The target is the cold shock-like protein CspA, a member of a family of small proteins that bind single-stranded nucleic acids. The site is a face of its beta sheet, where exposed aromatic side chains are bordered by lysines and polar loops.

Target sequence: MTTGVVKWFNLQKGYGFIQRSDKPNNDVFVHISALQEAGIHILNEGDKVSFDLSESKGKISATNLKLLNN

The starting design is an 83-residue helical minibinder: MTGKEALDLVDKYYEEGDLEKQAEVMREYLSNYPDDPDALDFLRMVEYANRKVKEDPTEETKRNYMQMMGQVAEVAIKFLESR

The predicted pose of the binder on its target:
Amino acid sequence: MTTGVVKWFNLQKGYGFIQRSDKPNNDVFVHISALQEAGIHILNEGDKVSFDLSESKGKISATNLKLLNN
Amino acid sequence: MTGKEALDLVDKYYEEGDLEKQAEVMREYLSNYPDDPDALDFLRMVEYANRKVKEDPTEETKRNYMQMMGQVAEVAIKFLESR
């Protein structure tokens, strides 16, 4: 489990990036499918999230996404 | 250059550890969409990844942004070819 802050998310293109709290120089890709699986409609810049890192086909993305703010 | 050719080359240069070549592939693919604001946004992300590695040229950062390049390529190709 890793935490981070959303840099941006684009609903039309279906992806965005999260800045990792533990590695601020390494952004993490997040696809809209991760939001859909978590029941999250949108991510906004500055939202705090927790997530797991998942590798699929040599690509790392955020999974098990949860909003940490009330 | 087709989307499939671009994806294959991006994967090839991932295996070779060559982010600059990955970026060159995506620049060529995105040049098929001149003056397209969506393609320009994808190009901005390609250049962002390249810049981040130049700023912090560790193997961890290089691996991170080479993987990011593959994901940006998949999204860009699917988006631009399906609209």
């Amino acid at each position: 489990m890793t935490t981070g802050v959303v840099k941006w998310f684009n609903l039309q293109k279906g992806y965005g990036f999260i800045q990792r709290s533990d590695k601020p120089n390494n952004d993490v890709f997040v696809h809209i499918s991760a939001l859909q699986e978590a029941g999250i409609h949108i991510l906004n810049e500055g939202d705090k999230v927790s997530f797991d890192l998942s590798e699929s086909k040599g690509k790392i993305s955020a999974t098990n996404l949860k909003l940490l703010n009330n | 250059m087709t989307g499939k050719e671009a994806l294959d080359l991006v994967d090839k240069y991932y295996e070779e550890g060559d982010l600059e070549k990955q970026a060159e592939v995506m620049r060529e693919y995105l040049s098929n969409y001149p003056d397209d604001p969506d393609a320009l946004d994808f190009l901005r992300m390609v250049e962002y990844a390249n810049r981040k590695v130049k700023e912090d040229p560790t193997e961890e950062t290089k691996r991170n942004y080479m993987q990011m390049m593959g994901q940006v390529a998949e999204v860009a190709i699917k988006f631009l070819e399906s609209r």

Every structure here is modeled, so read each effect on binding as a prediction rather than a measurement.

The binder's third and fourth helices lie across the site. Its F42, M45, M68, Q71 and V75 cover the target's aromatic patch of W8, Y15, F17 and F29. Around them, acidic binder residues pair with target K13, K23 and K59, while polar ones hydrogen-bond to the target's N25 to D27 stretch. Each trial mutates the current lead, the best binder so far, which at first is the starting design.

Trial 1 changes the binder by F42M/E60R/Q67E, and predicted binding is severely impaired. M42 lacks the phenylalanine's contact with target Y15, R60 gives up the salt bridge to target K23, and E67 loses the glutamine's hold on target G58 to I60. The binder also shifts position, perhaps because several anchors go at once.

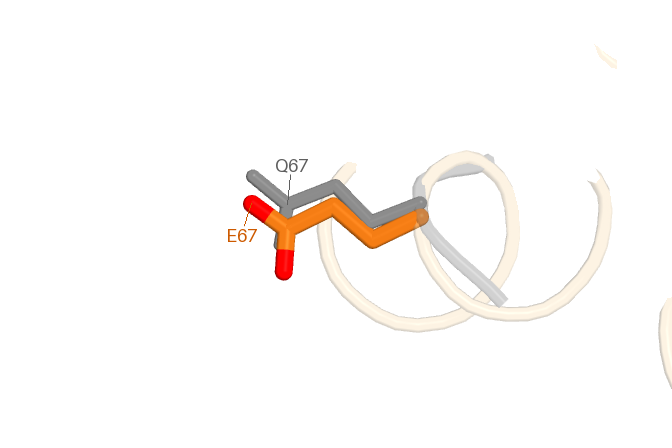
Q67E, with the old binder overlaid on the new pose and no target residue near enough to draw; close-ups show old side chains in gray, new ones in orange and target residues in blue. These views use one predicted model apiece and draw its polar contacts as dashes; the discussion ignores those that don't recur across predictions.

In trial 2, the Y14L/E60S/G70Y variant's predicted affinity is about the same as the current lead's. S60 replaces the salt bridge to target K23 with a hydrogen bond, Y70 leans on target K59, and position 14 stays at the fringe. That salt bridge may be dispensable, or the new contacts may compensate.

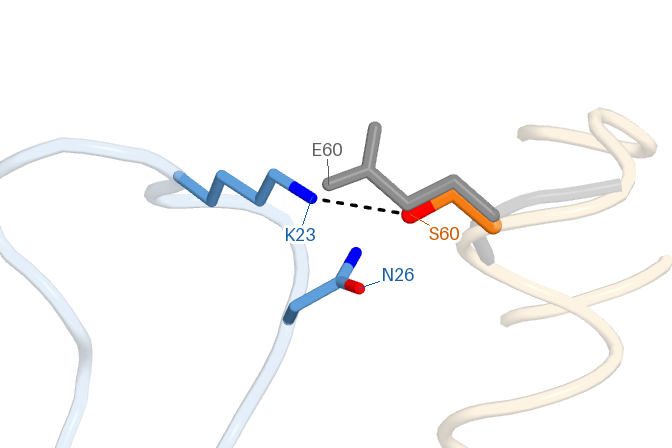
E60S beside target K23 and N26.

D56L/V72W/F79Y makes modeled binding weaker in trial 3. L56 settles against target N25, W72 reaches target Y15 and F29, and Y79 keeps the contacts with target Q12 and K13. Elsewhere, hydrogen bonds rearrange, with binder Y48, T61 and Y65 each losing one, so the added bulk may disturb the fit.

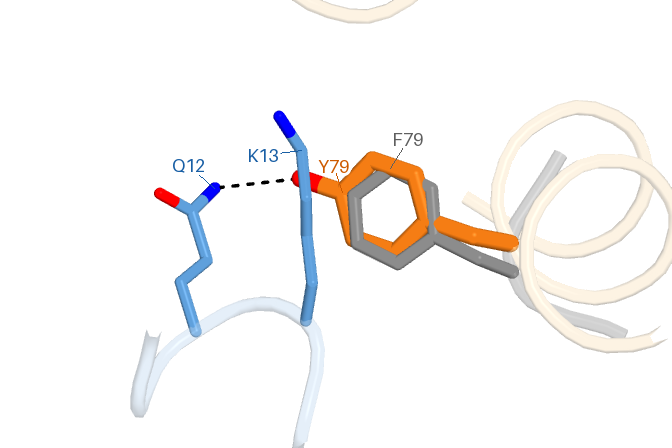
F79Y beside target Q12 and K13.

Following V10I/L19F/Q71Y in trial 4, the complex is predicted to be about equally stable. Positions 10 and 19 stay off the interface. Y71 retains the glutamine's packing against target F29 and K59, extends it to I60 and S61, and moves its hydrogen bond from the I60 backbone to that of K59. More contact brings no evident gain.

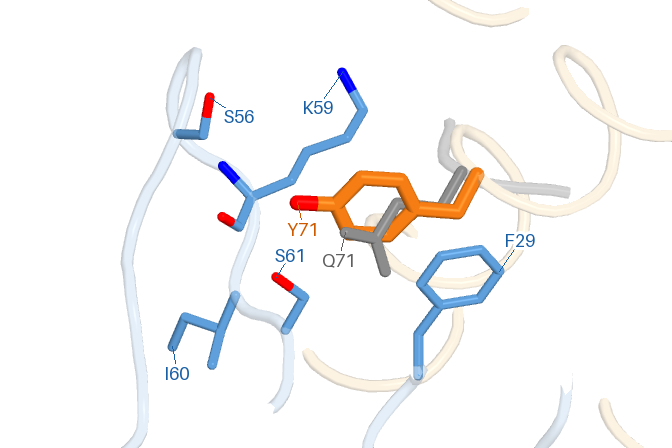
Q71Y among target F29, K59, I60 and S61.

Trial 5, Q67V/E74W/V75D, is computed to be highly unfavorable. The binder can no longer be placed reliably, so its new contacts are unknown. The mutations remove the groups that bonded to target G58 and K59, and put a charge where valine met target Y15 and F29. Burying a carboxylate against those rings would probably be costly.

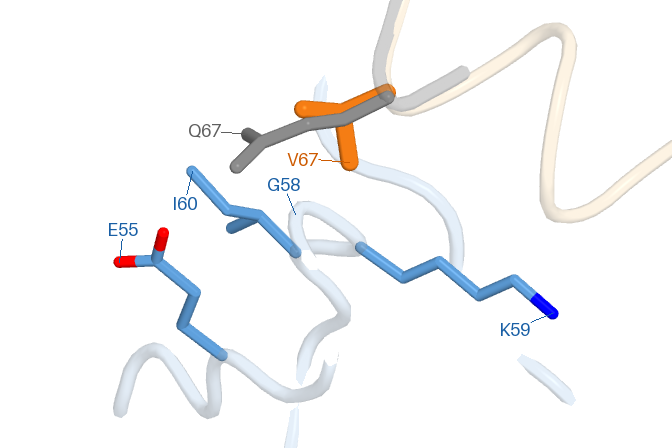
Q67V with target E55, G58, K59 and I60.

Introduce D41Y/M45V/Q71M, as trial 6 does, and you get a decline in predicted binding. Y41 spreads over target W8, N10, K13 and Y15 but cannot keep the salt bridge to K13. V45 and M71 keep their predecessors' packing partners, though M71 drops the hydrogen bond to the target's I60 backbone. The lost charge pair is one plausible cause.

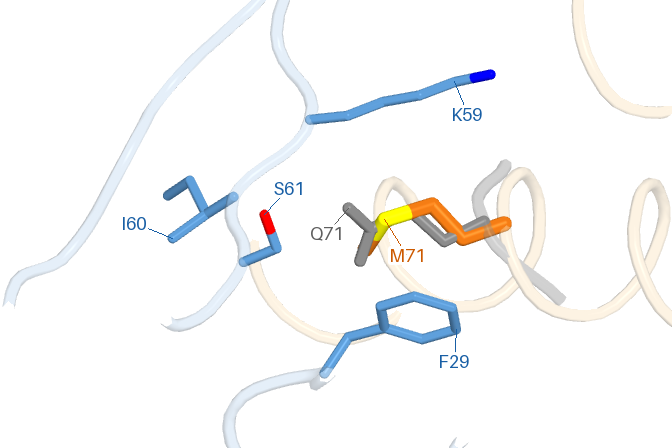
Q71M among target F29, K59, I60 and S61.

Trial 7 brings D11E/D41V/M68F, and what follows is a large predicted impairment, with no dependable model of the complex. Binder D11 only grazed the target, but D41 paired with target K13 and M68 rested on target F17. Valine cannot supply that charge, and a rigid ring may not fit where flexible methionine did.

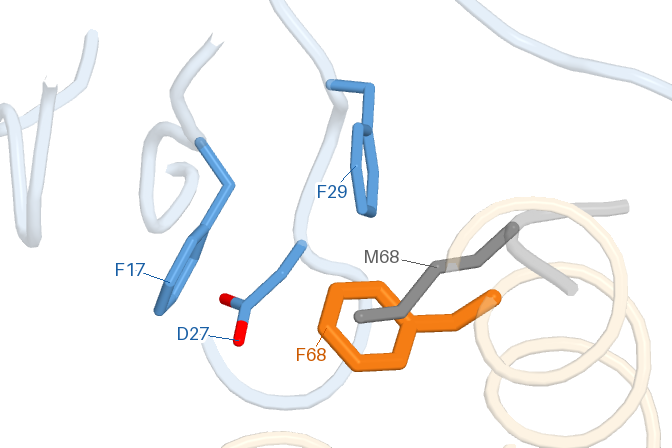
M68F with target F17, D27 and F29.

The Y48L/N64Y/Y65F variant of trial 8 has lower expected affinity than the current lead. Y64 preserves the asparagine's bond to the target's D27 backbone. However, L48 loses the hydrogen bonds to target K7 and D27, and F65 those to the backbone of target N25 and D27. This polar edge seems to suit the original tyrosines' hydroxyls.

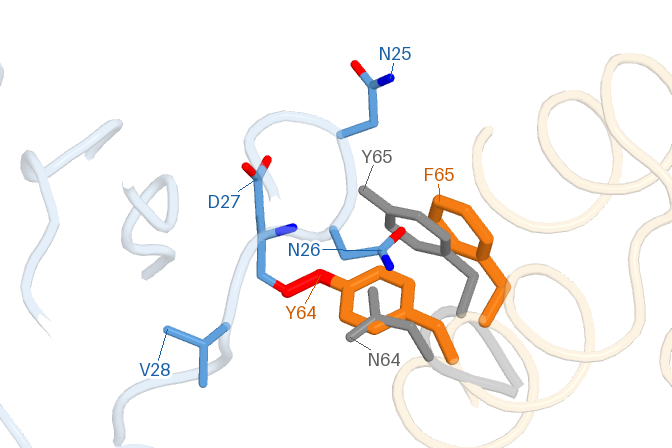
N64Y/Y65F along target N25 to V28.

In trial 9, D41E/M45T/Q71L makes predicted binding stronger. The longer E41 keeps the salt bridge to target K13 and adds a hydrogen bond to target N10. T45 leaves target W8, stays on F17, and both touches and hydrogen-bonds to Y15. L71 gives up the bond to the target's I60 backbone but offers a nonpolar surface to F29 and K59. Any of the three could be responsible, and all carry forward in the new current lead.

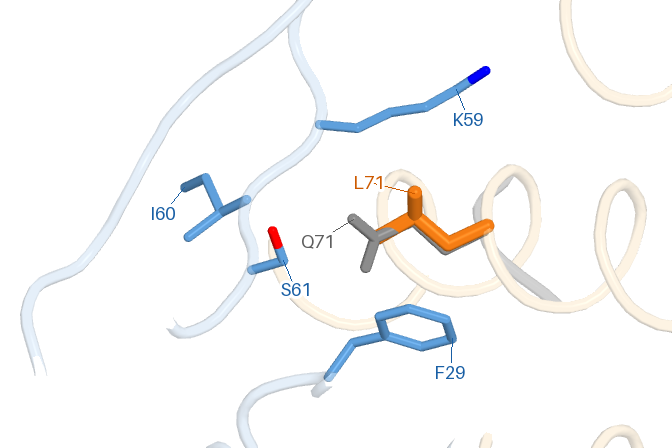
Q71L among target F29, K59, I60 and S61.

After D11W/T45M/K52Y in trial 10, the modeled complex is far less stable. W11 forfeits a salt bridge that D11 makes to target K59 in the current lead, and M45 trades target Y15 and F17 for W8. Y52 gains hydrogen bonds to target N25, but binder E41 and Y48 lose theirs to target N10 and D27. The losses apparently dominate.

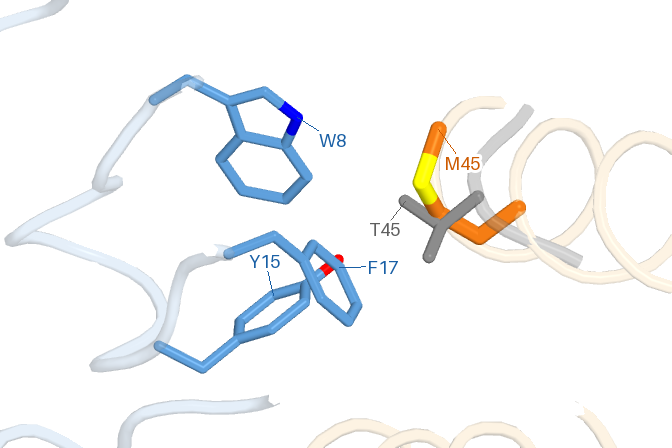
T45M beside target W8, Y15 and F17.

For trial 11, D11E/T61I/L71R, the prediction is unfavorable. E11 loses the salt bridge to target K59 despite keeping its charge, and I61 swaps a hydrogen bond to target N26 for contact with N25. R71 still lies against target F29 and K59, where its positive charge may sit poorly beside the lysine.

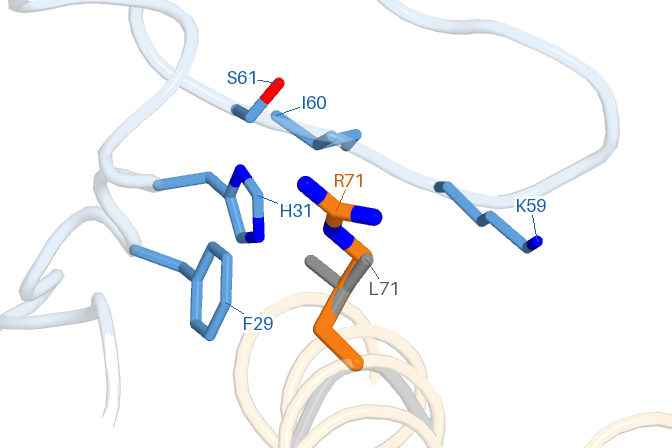
L71R among target F29, H31, K59, I60 and S61.

Put in T45W/Y65K/G70E for trial 12 and computed binding falls steeply. K65 and E70 form salt bridges to target D27 and K59, respectively. Yet the tyrosine's hydrogen bonds to target N25 and D27 disappear, and W45 keeps target F17 but loses Y15. New charge pairs seem a poor substitute for that fit.

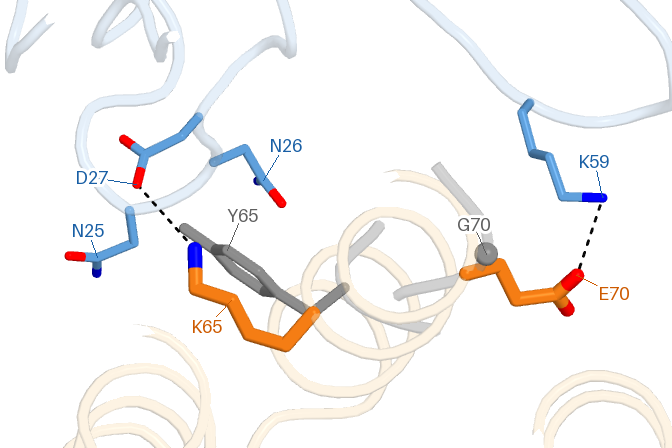
Y65K/G70E with target N25, N26, D27 and K59.

Trial 13 alters the binder by D38P/L71H/E74K, and predicted binding suffers badly. P38 has a backbone hydrogen bond to target K13 in place of a salt bridge, and K74 turns the pairing with target K59 into a glancing encounter between like charges. H71 keeps leucine's packing partners and bonds to the target's I60 backbone, which suggests that the lost acids are the larger problem.

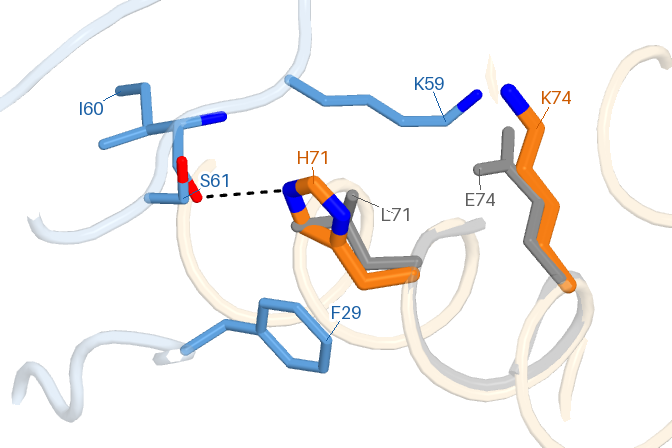
L71H/E74K with target F29, K59, I60 and S61.

In trial 14, the modeled affinity of D38Q/N64Y/M68F is far below the current lead's. No trustworthy binding arrangement emerges. Q38 removes a charge facing target K13, while larger rings replace side chains that fitted against target F17 and N26 to V28. Both M68F variants have now behaved this way, but both also lose an acid next to target K13, so the cause is unresolved.

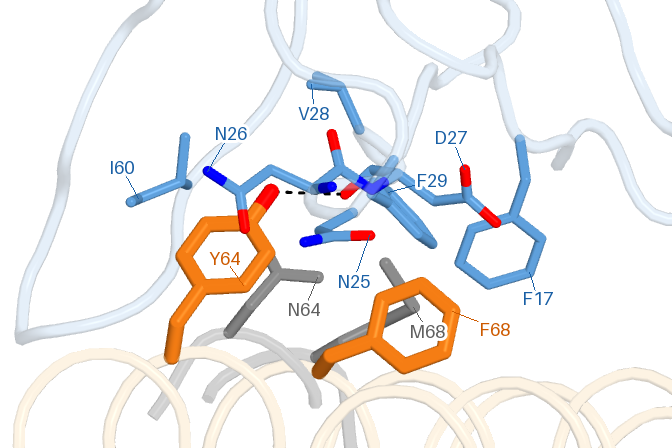
N64Y/M68F with target F17, N25 to F29, and I60.

A23R/N32Q/A49M makes predicted binding much stronger in trial 15. R23 and Q32, on the second helix, make no lasting contact with the target. M49, on the third, reaches target F17, which alanine did not, and binder V72 now packs against that ring too. Fuller burial of the ring is a likely explanation, although A49M is not tested alone. All three mutations join the current lead.

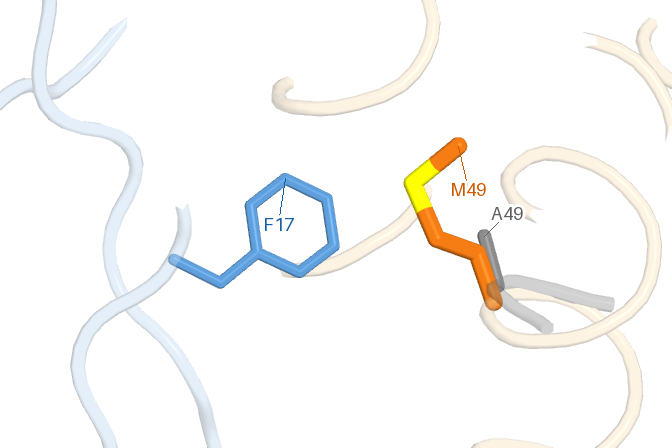
A49M beside target F17.

With G70P/L71I/F79E in trial 16, the complex is expected to be much less stable. I71 still meets target F29 and K59, but E79 loses most of the phenylalanine's contact with target Q12 and K13, and the salt bridges from binder D11 and E41 break. Proline may also distort the fourth helix.

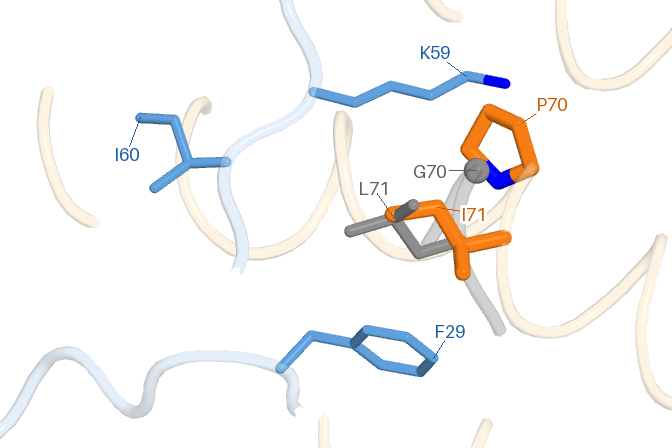
G70P/L71I with target F29, K59 and I60.

Trial 17, P34A/L40K/I77F, is predicted to be unfavorable. None of these positions steadily touches the target before or after, so the contacts do not explain the result.

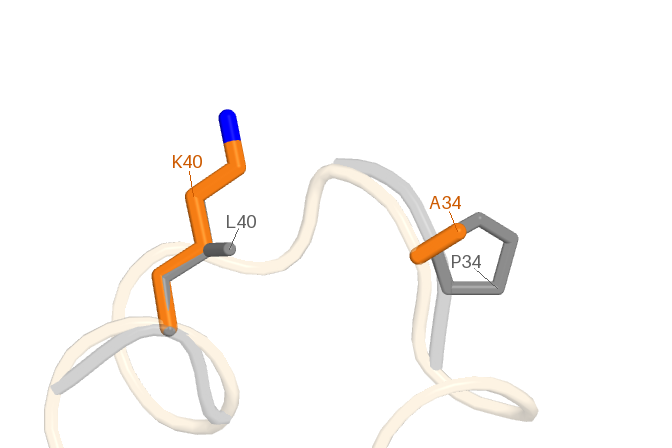
P34A/L40K, with no target residue near enough to draw.

The best design is the one from trial 15, which carries A23R/N32Q/D41E/M45T/A49M/Q71L. Its interface is modeled with confidence, and its predicted binding is far better than the starting design's.

Final sequence: MTGKEALDLVDKYYEEGDLEKQREVMREYLSQYPDDPDALEFLRTVEYMNRKVKEDPTEETKRNYMQMMGLVAEVAIKFLESR

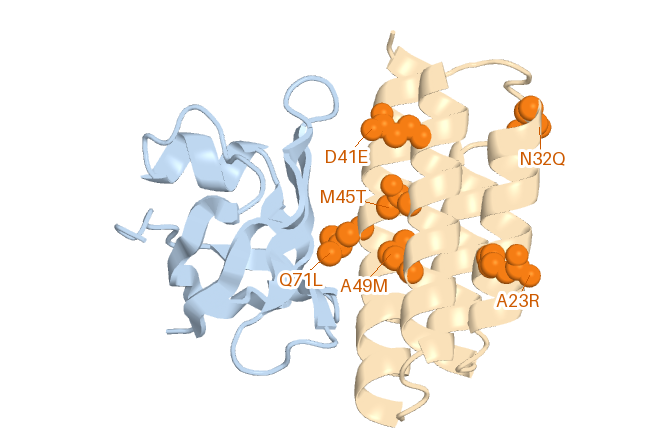
The final complex, with the target in pale blue, the binder in pale orange and side chains that differ from the start as orange spheres.

The predictions favor a binder that covers the target's aromatic patch with mostly nonpolar side chains of moderate size. Binder T45, M49, M68 and V72 surround target F17, L71 and V75 cover target F29, and F42 and F79 pack along the target's Q12 to Y15 region. At the rim, the models favor acids: binder D38 and E41 for target K13, and binder D11 and E74 for target K59. The pairing of binder E60 with target K23 looks more negotiable. The target's N25 to D27 stretch is best served by hydrogen-bonding side chains, including binder Y48, T61, N64 and Y65.

Because the mutations come in groups, the warnings are tentative. The predictions argue against removing the acids that face target K13 and K59, replacing binder Y48 or Y65, putting charges at binder positions 71, 75 or 79, crowding positions 45, 68 or 72 with large rings, or placing proline within the fourth helix.